Client: A valine on one of the target's helices meets all three CDR loops of this nanobody. The target is Replication factor A protein 3 from Pezizomycotina, and numbering is sequential along each chain.

Target sequence: MSEATPRILASHLEQFSHRSVRIVGRVRQLRGETGTIDAGGQITCHLTRDTHWQLNHAFEIIGKVQQDLSVKVLASTDMGPEGNIDFSAVEAVVEATHRHHEIFYEKEQ

Starting nanobody: QLQLVESGGGLVQAGGSMRLSCAASRNTSGSIVGWHRQAPGKQRELVAKILVSDTNYADSVKGRFTISRDNTKNTVYLQMNSLKVEDTAVYYCAAFDDDTLKTYWGQGTQVTVSS

Modelled complex:
């Protein structure tokens, strides 16, 4: 059984348009109900009133990729200060998993 | 928490061979496992890594060292051939844990190459 919500980086947004994904990244900007998370690049995210992001913390989010390649956040988990997470390893593993294109991810049309 | 145990180090003459093992407490096949080494007075350096299915080597060991994985034993190996005195170091296994999103290190195993 393949993963229902794969982890992606910013570089994968286009191929996952309209799909639910997981993103592990660092919160870099917050303005109103819009924020930016860095996951191998910057991703604009649309938050809800119940979303409590903290600058320079690591978060794993579940979100839906929009046609403009922003992400609508459906759930998020604060993983603490960004130093708690090995981001270079996260980014390398996610990139390699997508590059090795085994049937790990289902694409729905 | 991922746990790593290295074995296989020891004393070997230059030109000889040795195989190091890194046993993991759980499956690491979808992640990064690497061998690093640190010689006295030097910085720790990457020797070889396996990332999902890609392998990479430091230039100083290409053609002499081979990293491999046995997923049925949750073990990664470093086969070291044509050893040189400059390969003398403590060798460490490191692996990324995709549950905690952190890299964990083994205790290290000494490799000493005598001329």
């Amino acid at each position: 059984m393949s993963e229902a919500t794969p982890r992606i980086l910013a570089s994968h947004l286009e191929q996952f348009s309209h799909r639910s994904v997981r993103i592990v990244g660092r919160v870099r900007q917050l303005r109103g109900e819009t924020g930016t998370i860095d996951a191998g690049g910057q991703i604009t995210c649309h938050l809800t009133r119940d979303t409590h992001w903290q600058l320079n913390h690591a978060f794993e989010i579940i979100g839906k990729v929009q046609q403009d390649l922003s992400v609508k956040v459906l759930a998020s988990t604060d993983m603490g200060p960004e130093g708690n997470i090995d981001f270079s390893a996260v980014e390398a593993v996610v990139e390699a998993t997508h590059r090795h294109h085994e049937i790990f991810y289902e694409k729905e049309q | 928490q991922l746990q790593l145990v290295e074995s296989g180090g020891g004393l070997v003459q230059a030109g000889g061979s040795m195989r190091l093992s890194c046993a993991a407490s759980r499956n690491t096949s979808g992640s990064i496992v690497g061998w690093h080494r640190q010689a006295p007075g030097k910085q720790r350096e990457l020797v070889a890594k396996i990332l999902v299915s890609d392998t990479n080597y430091a230039d100083s060991v290409k053609g002499r060292f081979t990293i491999s994985r046995d997923n049925t034993k949750n073990t990664v190996y470093l086969q070291m051939n044509s050893l040189k005195v400059e390969d003398t170091a403590v060798y460490y296994c490191a692996a990324f844990d995709d549950d905690t999103l952190k890299t964990y290190w083994g205790q290290g195993t000494q490799v000493t190459v005598s001329s």

How are its variants judged?

Consultant: Structures and binding effects alike are computed, not measured, with a model scoring each interface. Each round makes swaps in the nanobody and is compared with the best design so far, the template.

Client: Round 1 makes Leu51→Phe and Ser53→Gly in CDR2. What happens?

Consultant: It ranks far lower. Leu51 rests against the target's Ala92, Val93 and Ala96, whereas the phenylalanine misses Ala92. Glycine gives up the serine's hydrogen bond to target His100, and binder Asp98 loses its backbone hydrogen bond to target Arg7. Either swap could be responsible.

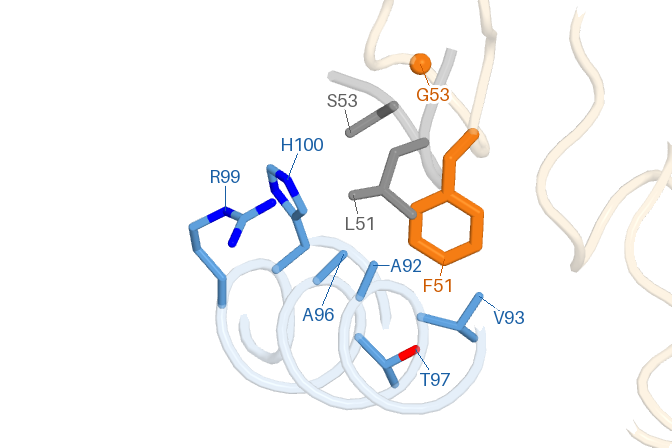
Leu51→Phe and Ser53→Gly near target Ala92, Val93, Ala96 and His100, with old side chains gray, new ones orange and target residues blue. In every panel, a dashed line is a polar contact in that particular model; the text counts only contacts that most of the models share.

Client: What about round 2, Leu51→Asp and Asp54→His, also in CDR2?

Consultant: The predicted loss is large, and the nanobody cannot be placed reliably. Putting a charge against a nonpolar helix face is probably costly, as is removing the carboxylate that forms a salt bridge with target Arg99 and a hydrogen bond with His100.

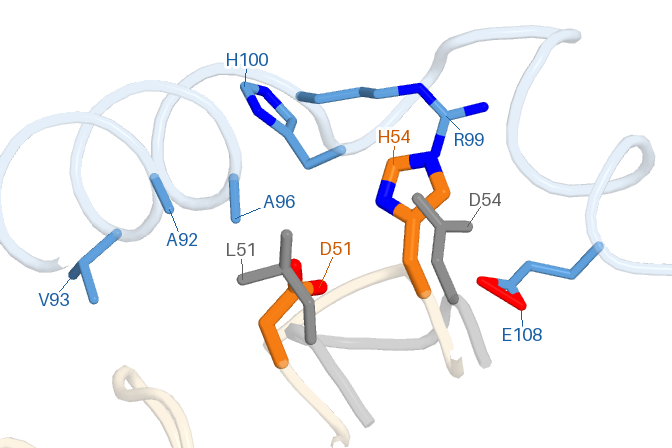
Leu51→Asp and Asp54→His near target Ala92, Val93, Ala96, Arg99 and His100.

Client: Round 3 combines Ser53→Asp and Asn56→Asp in CDR2 with Asp98→Gly in CDR3.

Consultant: This ranks higher and becomes the template. Asp53 only grazes target His100, and position 56 has no lasting contact before or after. Gly98 keeps the backbone bond to target Arg7, which binder Asp99 and Leu101 now also engage. However, Leu101 lets go of target Met79 and Asp86, and binder Phe96 also leaves Asp86. These mixed changes do not clearly explain the gain.

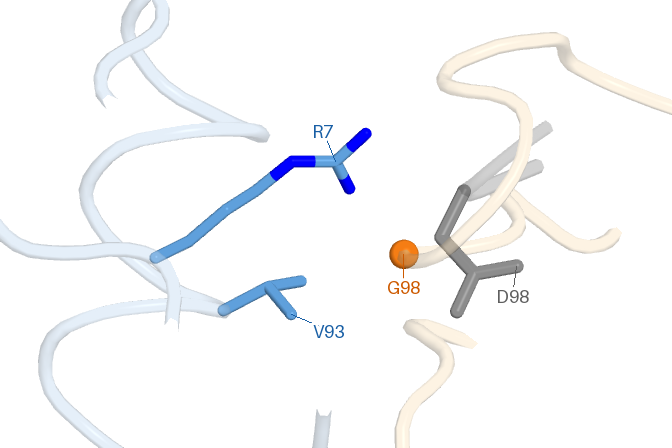
Asp98→Gly beside target Arg7 and Val93.

Client: And round 4, Ser29→Leu in CDR1 with Asp54→Glu?

Consultant: The modelled interface improves, so both swaps carry forward. Leu29 reaches the target's hydrophobic Ile103 and Phe104, where serine held nothing. Asp54 has no stable partner in the outgoing template, but Glu54 restores the links to target Arg99 and His100, plausibly through its longer reach. Binder Val52 also picks up target Phe104. The credit cannot be divided between the swaps.

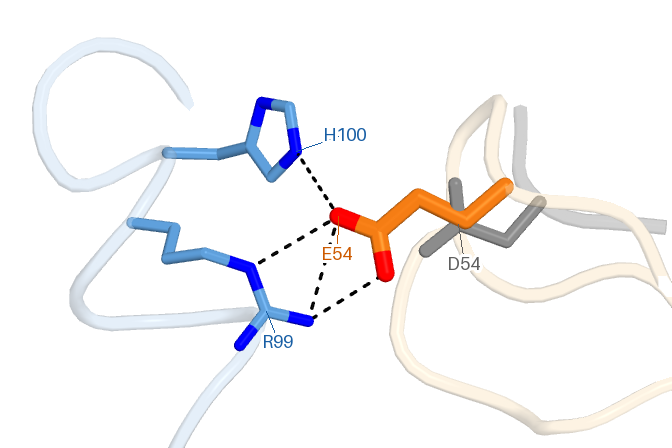
Asp54→Glu with target Arg99 and His100.

Client: Round 5 tries Gly30→Arg in CDR1 and Phe96→Ile in CDR3.

Consultant: Computed binding goes down. Arg30 lies against target Ile103 and Phe104, where glycine only skimmed the surface. But Phe96 covers target Ala89, Val90 and Val93, and isoleucine retains only Ala89. Losing the broad ring may outweigh the added contact.

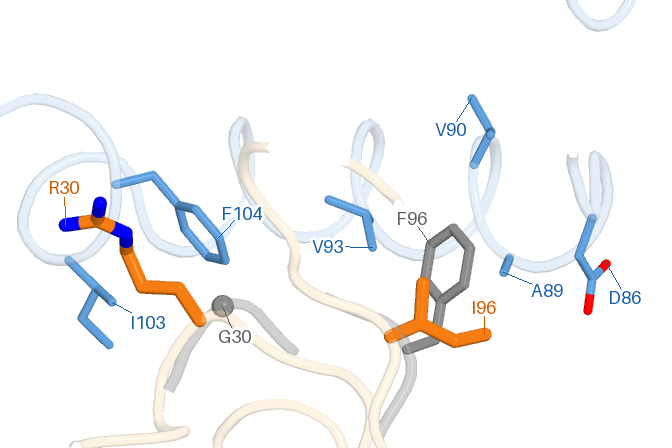
Phe96→Ile and Gly30→Arg near target Ala89, Val90, Val93, Ile103 and Phe104.

Client: How does round 6 fare, with Glu54→Asp and, in CDR3, Asp99→Trp?

Consultant: It is far inferior by the score. The shorter acid keeps the salt bridge to target Arg99 but misses the hydrogen bond to His100. Tryptophan merely brushes target Arg7 and Arg22, without the aspartate's backbone bond to Arg7, and binder Leu101 loses Arg7 too.

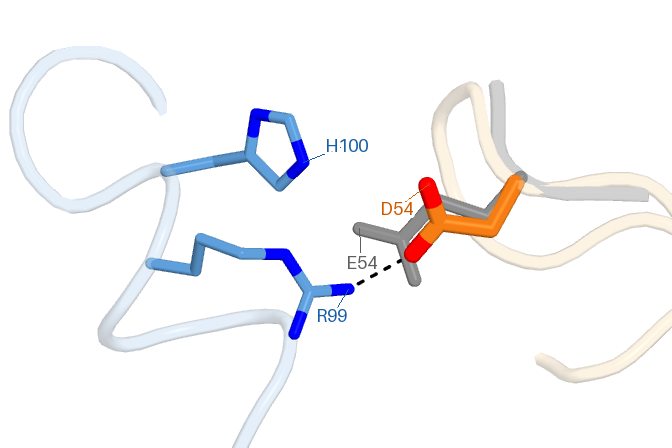
Glu54→Asp with target Arg99 and His100.

Client: Round 7 makes Leu29→Ile and Ile32→Leu, both in CDR1.

Consultant: The variant ranks lower. Ile29 hardly reaches target Ile103 and Phe104, while Leu32 keeps target Ala89 but drops Val93. Binder Asp99 also loses its bond to target Arg7, and Leu101 its contact with target Val90. Since these side chains are isomers, branching seems to matter as well as hydrophobicity.

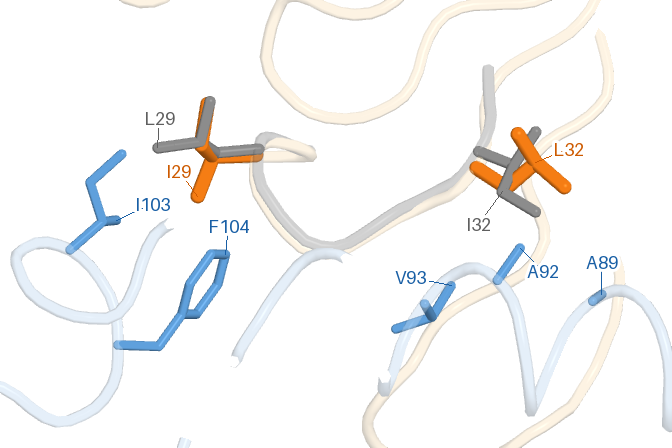
Ile32→Leu and Leu29→Ile near target Ala89, Val93, Ile103 and Phe104.

Client: What comes of round 8, Gly98→Tyr and Thr103→Tyr in CDR3?

Consultant: There is a predicted gain, and both tyrosines join the template. Tyr98 preserves the backbone bond to target Arg7 and lays its side chain against Arg7, Val93 and Thr97. Thr103 has no persistent contact by this stage, whereas Tyr103 leans on target Asp86 and hydrogen-bonds to it. Tyrosine's ring and hydroxyl probably suit these partly polar surfaces, though neither swap is tested alone.

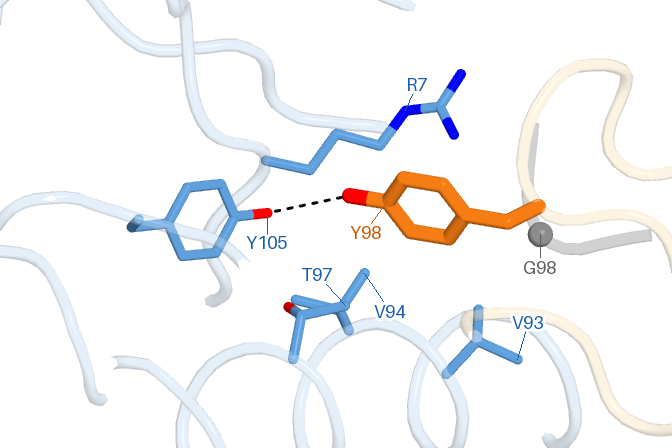
Gly98→Tyr among target Arg7, Val93 and Thr97.

Client: Round 9 pairs Ile32→Leu with Phe96→Arg.

Consultant: The modelled interface deteriorates sharply, with no dependable pose to inspect. In the template, both positions cover target Ala89 and Val93, a nonpolar patch that presumably offers little to arginine's charge.

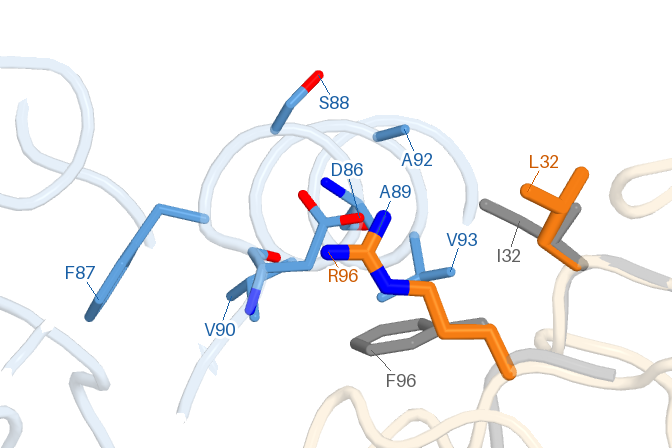
Phe96→Arg and Ile32→Leu, overlaid on the template's pose, near target Ala89, Val90 and Val93.

Client: And Gly30→Tyr with Glu54→Asn in round 10?

Consultant: It ranks about level, so the template stays. Tyr30 spreads over target Ala96, Thr97, His100 and Phe104, and binder Tyr98 adds target Val94. Meanwhile, neutral Asn54 forfeits the links to target Arg99 and His100, and binder Val52 leaves Phe104. The new packing may offset those losses.

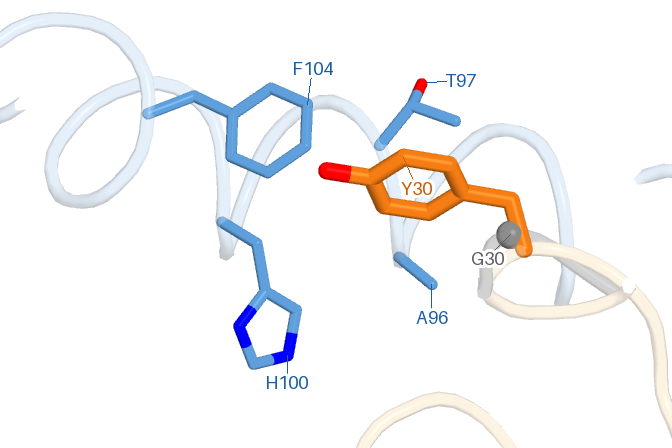
Gly30→Tyr beside target Ala96, Thr97, His100 and Phe104.

Client: Round 11 has Val52→Gly and Asp53→Ser in CDR2, plus Tyr103→Thr.

Consultant: Computed binding drops steeply. None of the replacements keeps hold of the target, so Val52's packing against target His100 and Phe104 disappears along with Tyr103's grip on target Asp86. Asp53 has little contact to lose. Binder Leu29 and Leu101 also slip off target Phe104 and Val90, respectively.

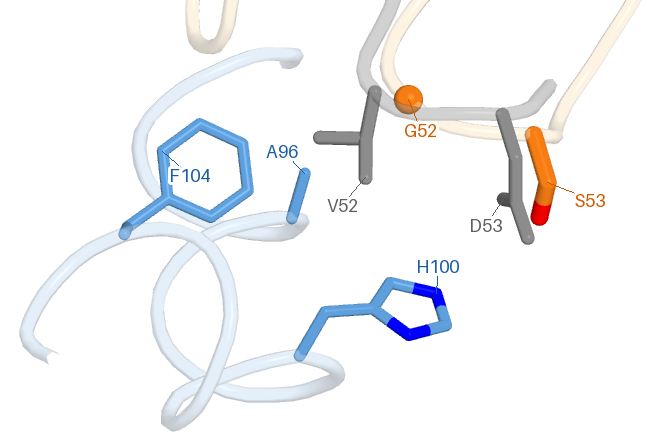
Val52→Gly and Asp53→Ser near target Ala96, His100 and Phe104.

Client: What do Leu51→Phe and Tyr98→Gln do in round 12?

Consultant: They bring a large predicted loss. Phe51 trades target Ala92 for Thr97, His100 and Phe104, while binder Ile32 shifts from target Ala89 to Ala92. Gln98 keeps the backbone bond to target Arg7 but packs only against Val93. Both variants carrying Phe51 fare badly, which suggests a poor fit for the ring, although each includes another swap.

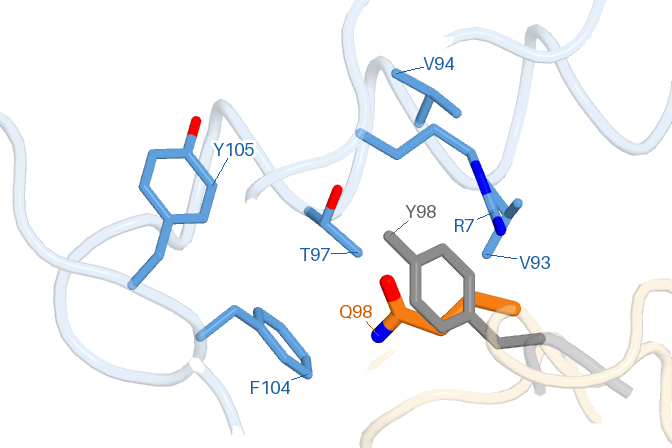
Tyr98→Gln among target Arg7, Val93 and Thr97.

Client: Round 13 changes CDR1 with Leu29→Asp, Gly30→Asn and Ile32→Leu.

Consultant: That ranks much lower. Asp29 abandons target Phe104, an unlikely partner for a carboxylate, although Asn30 now meets that ring. Leu32 makes only glancing contact with target Ala89 and Val93. In CDR2, Val52 loses target Phe104, and Glu54 its hydrogen bond to target His100.

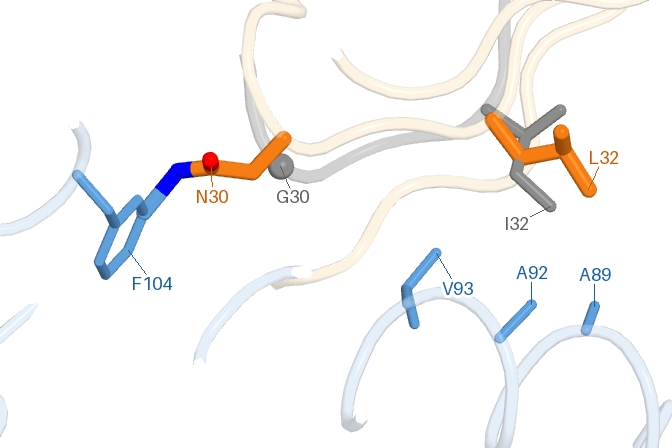
Ile32→Leu and Gly30→Asn near target Ala89, Val93 and Phe104.

Client: How about round 14, Phe96→Met and Tyr103→Arg?

Consultant: By the score, it is greatly inferior. Methionine holds target Ala89 and Val90 but not Val93. Arg103 replaces the tyrosine's packing and hydrogen bond with a salt bridge to target Asp86. Binder Leu51 also loses target Val93, and Leu29 loses target Phe104. The charge pair apparently cannot make up for the thinner packing.

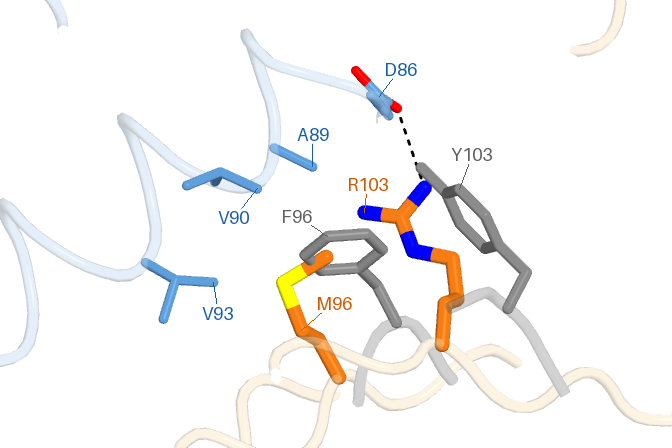
Phe96→Met and Tyr103→Arg with target Asp86, Ala89, Val90 and Val93.

Client: Round 15 takes Thr28→Ile in CDR1 with Tyr103→Lys.

Consultant: The modelled interface deteriorates. Position 28 has no settled contact with either side chain, and Lys103 fails to engage target Asp86 despite its opposite charge. Losing the tyrosine is the likelier cause.

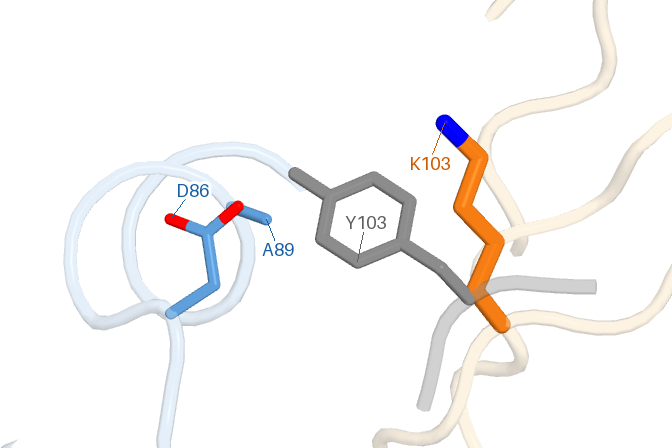
Tyr103→Lys near target Asp86 and Ala89.

Client: In round 16, Asp53→Lys comes with Phe96→Leu and Leu101→Glu in CDR3.

Consultant: Computed binding goes far down, and the placement is too uncertain to assign new contacts. The template's Leu101 nestles against target Arg7, Val24 and Val90. A charge beside those valines, along with a smaller side chain at binder position 96, could undermine the hydrophobic center, and Lys53 may contribute too.

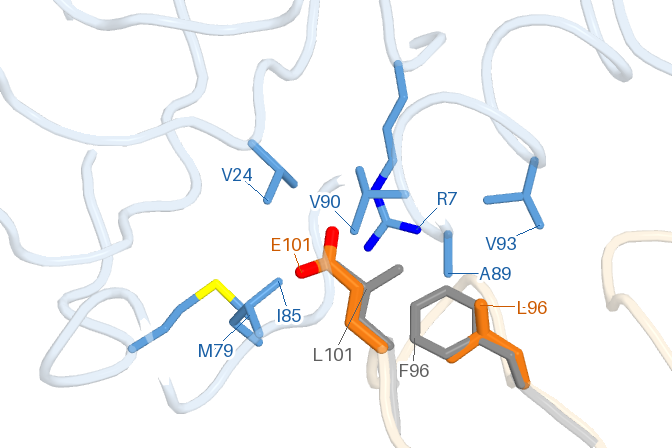
Phe96→Leu and Leu101→Glu, overlaid on the template's pose, near target Arg7, Val24, Ala89, Val90 and Val93.

Client: Round 17 combines Ser31→Ile and Ile32→Leu in CDR1 with Val52→Thr.

Consultant: It ranks far below the template. Ile31 loses the serine's faint touch on target Val93, and Leu32 again holds only target Ala89. Thr52 keeps the valine's partners, adding target Ile103 and a hydrogen bond to His100. Yet binder Leu29 moves from target Phe104 to Ile103, and Leu101 leaves target Val90. Every variant with Leu32 ranks lower, though that swap never appears alone.

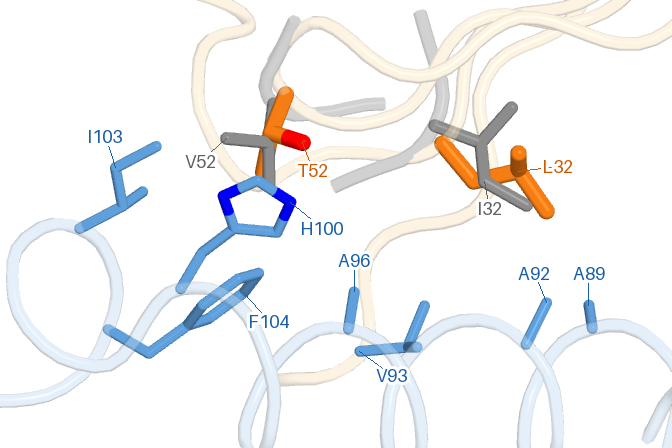
Val52→Thr and Ile32→Leu near target Ala89, Val93, His100, Ile103 and Phe104.

Client: Which design is best overall?

Consultant: The round 8 design, which ranks far higher than the start. It carries Ser29→Leu, Ser53→Asp, Asp54→Glu, Asn56→Asp, Asp98→Tyr and Thr103→Tyr, and its interface is predicted with confidence.

Final sequence: QLQLVESGGGLVQAGGSMRLSCAASRNTLGSIVGWHRQAPGKQRELVAKILVDETDYADSVKGRFTISRDNTKNTVYLQMNSLKVEDTAVYYCAAFDYDTLKYYWGQGTQVTVSS

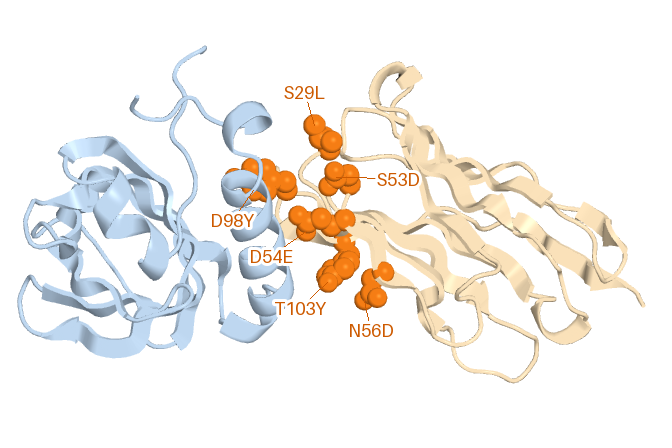
The whole final complex, with the target pale blue, the binder pale orange and side chains that differ from the start as orange spheres.

Client: So what does this target want from a binder?

Consultant: The predictions favor closely fitted hydrophobic cover for the target's helix face at Ala89, Val90, Ala92, Val93 and Ala96, supplied by binder Ile32, Leu51, Phe96 and Leu101. Nonpolar Leu29 and Val52 extend that cover to target Phe104. Around it, they favor a long acid at binder position 54 for target Arg99 and His100, a tyrosine at 98 for target Arg7, Val93 and Thr97, and another at 103 for target Asp86.

They disfavor charges at the hydrophobic positions, replacing the rings at binder positions 96, 98 or 103, shrinking 52 to glycine, and even modest reshaping to Leu32 or Phe51. Because every round combines swaps, these preferences for individual positions remain inferences.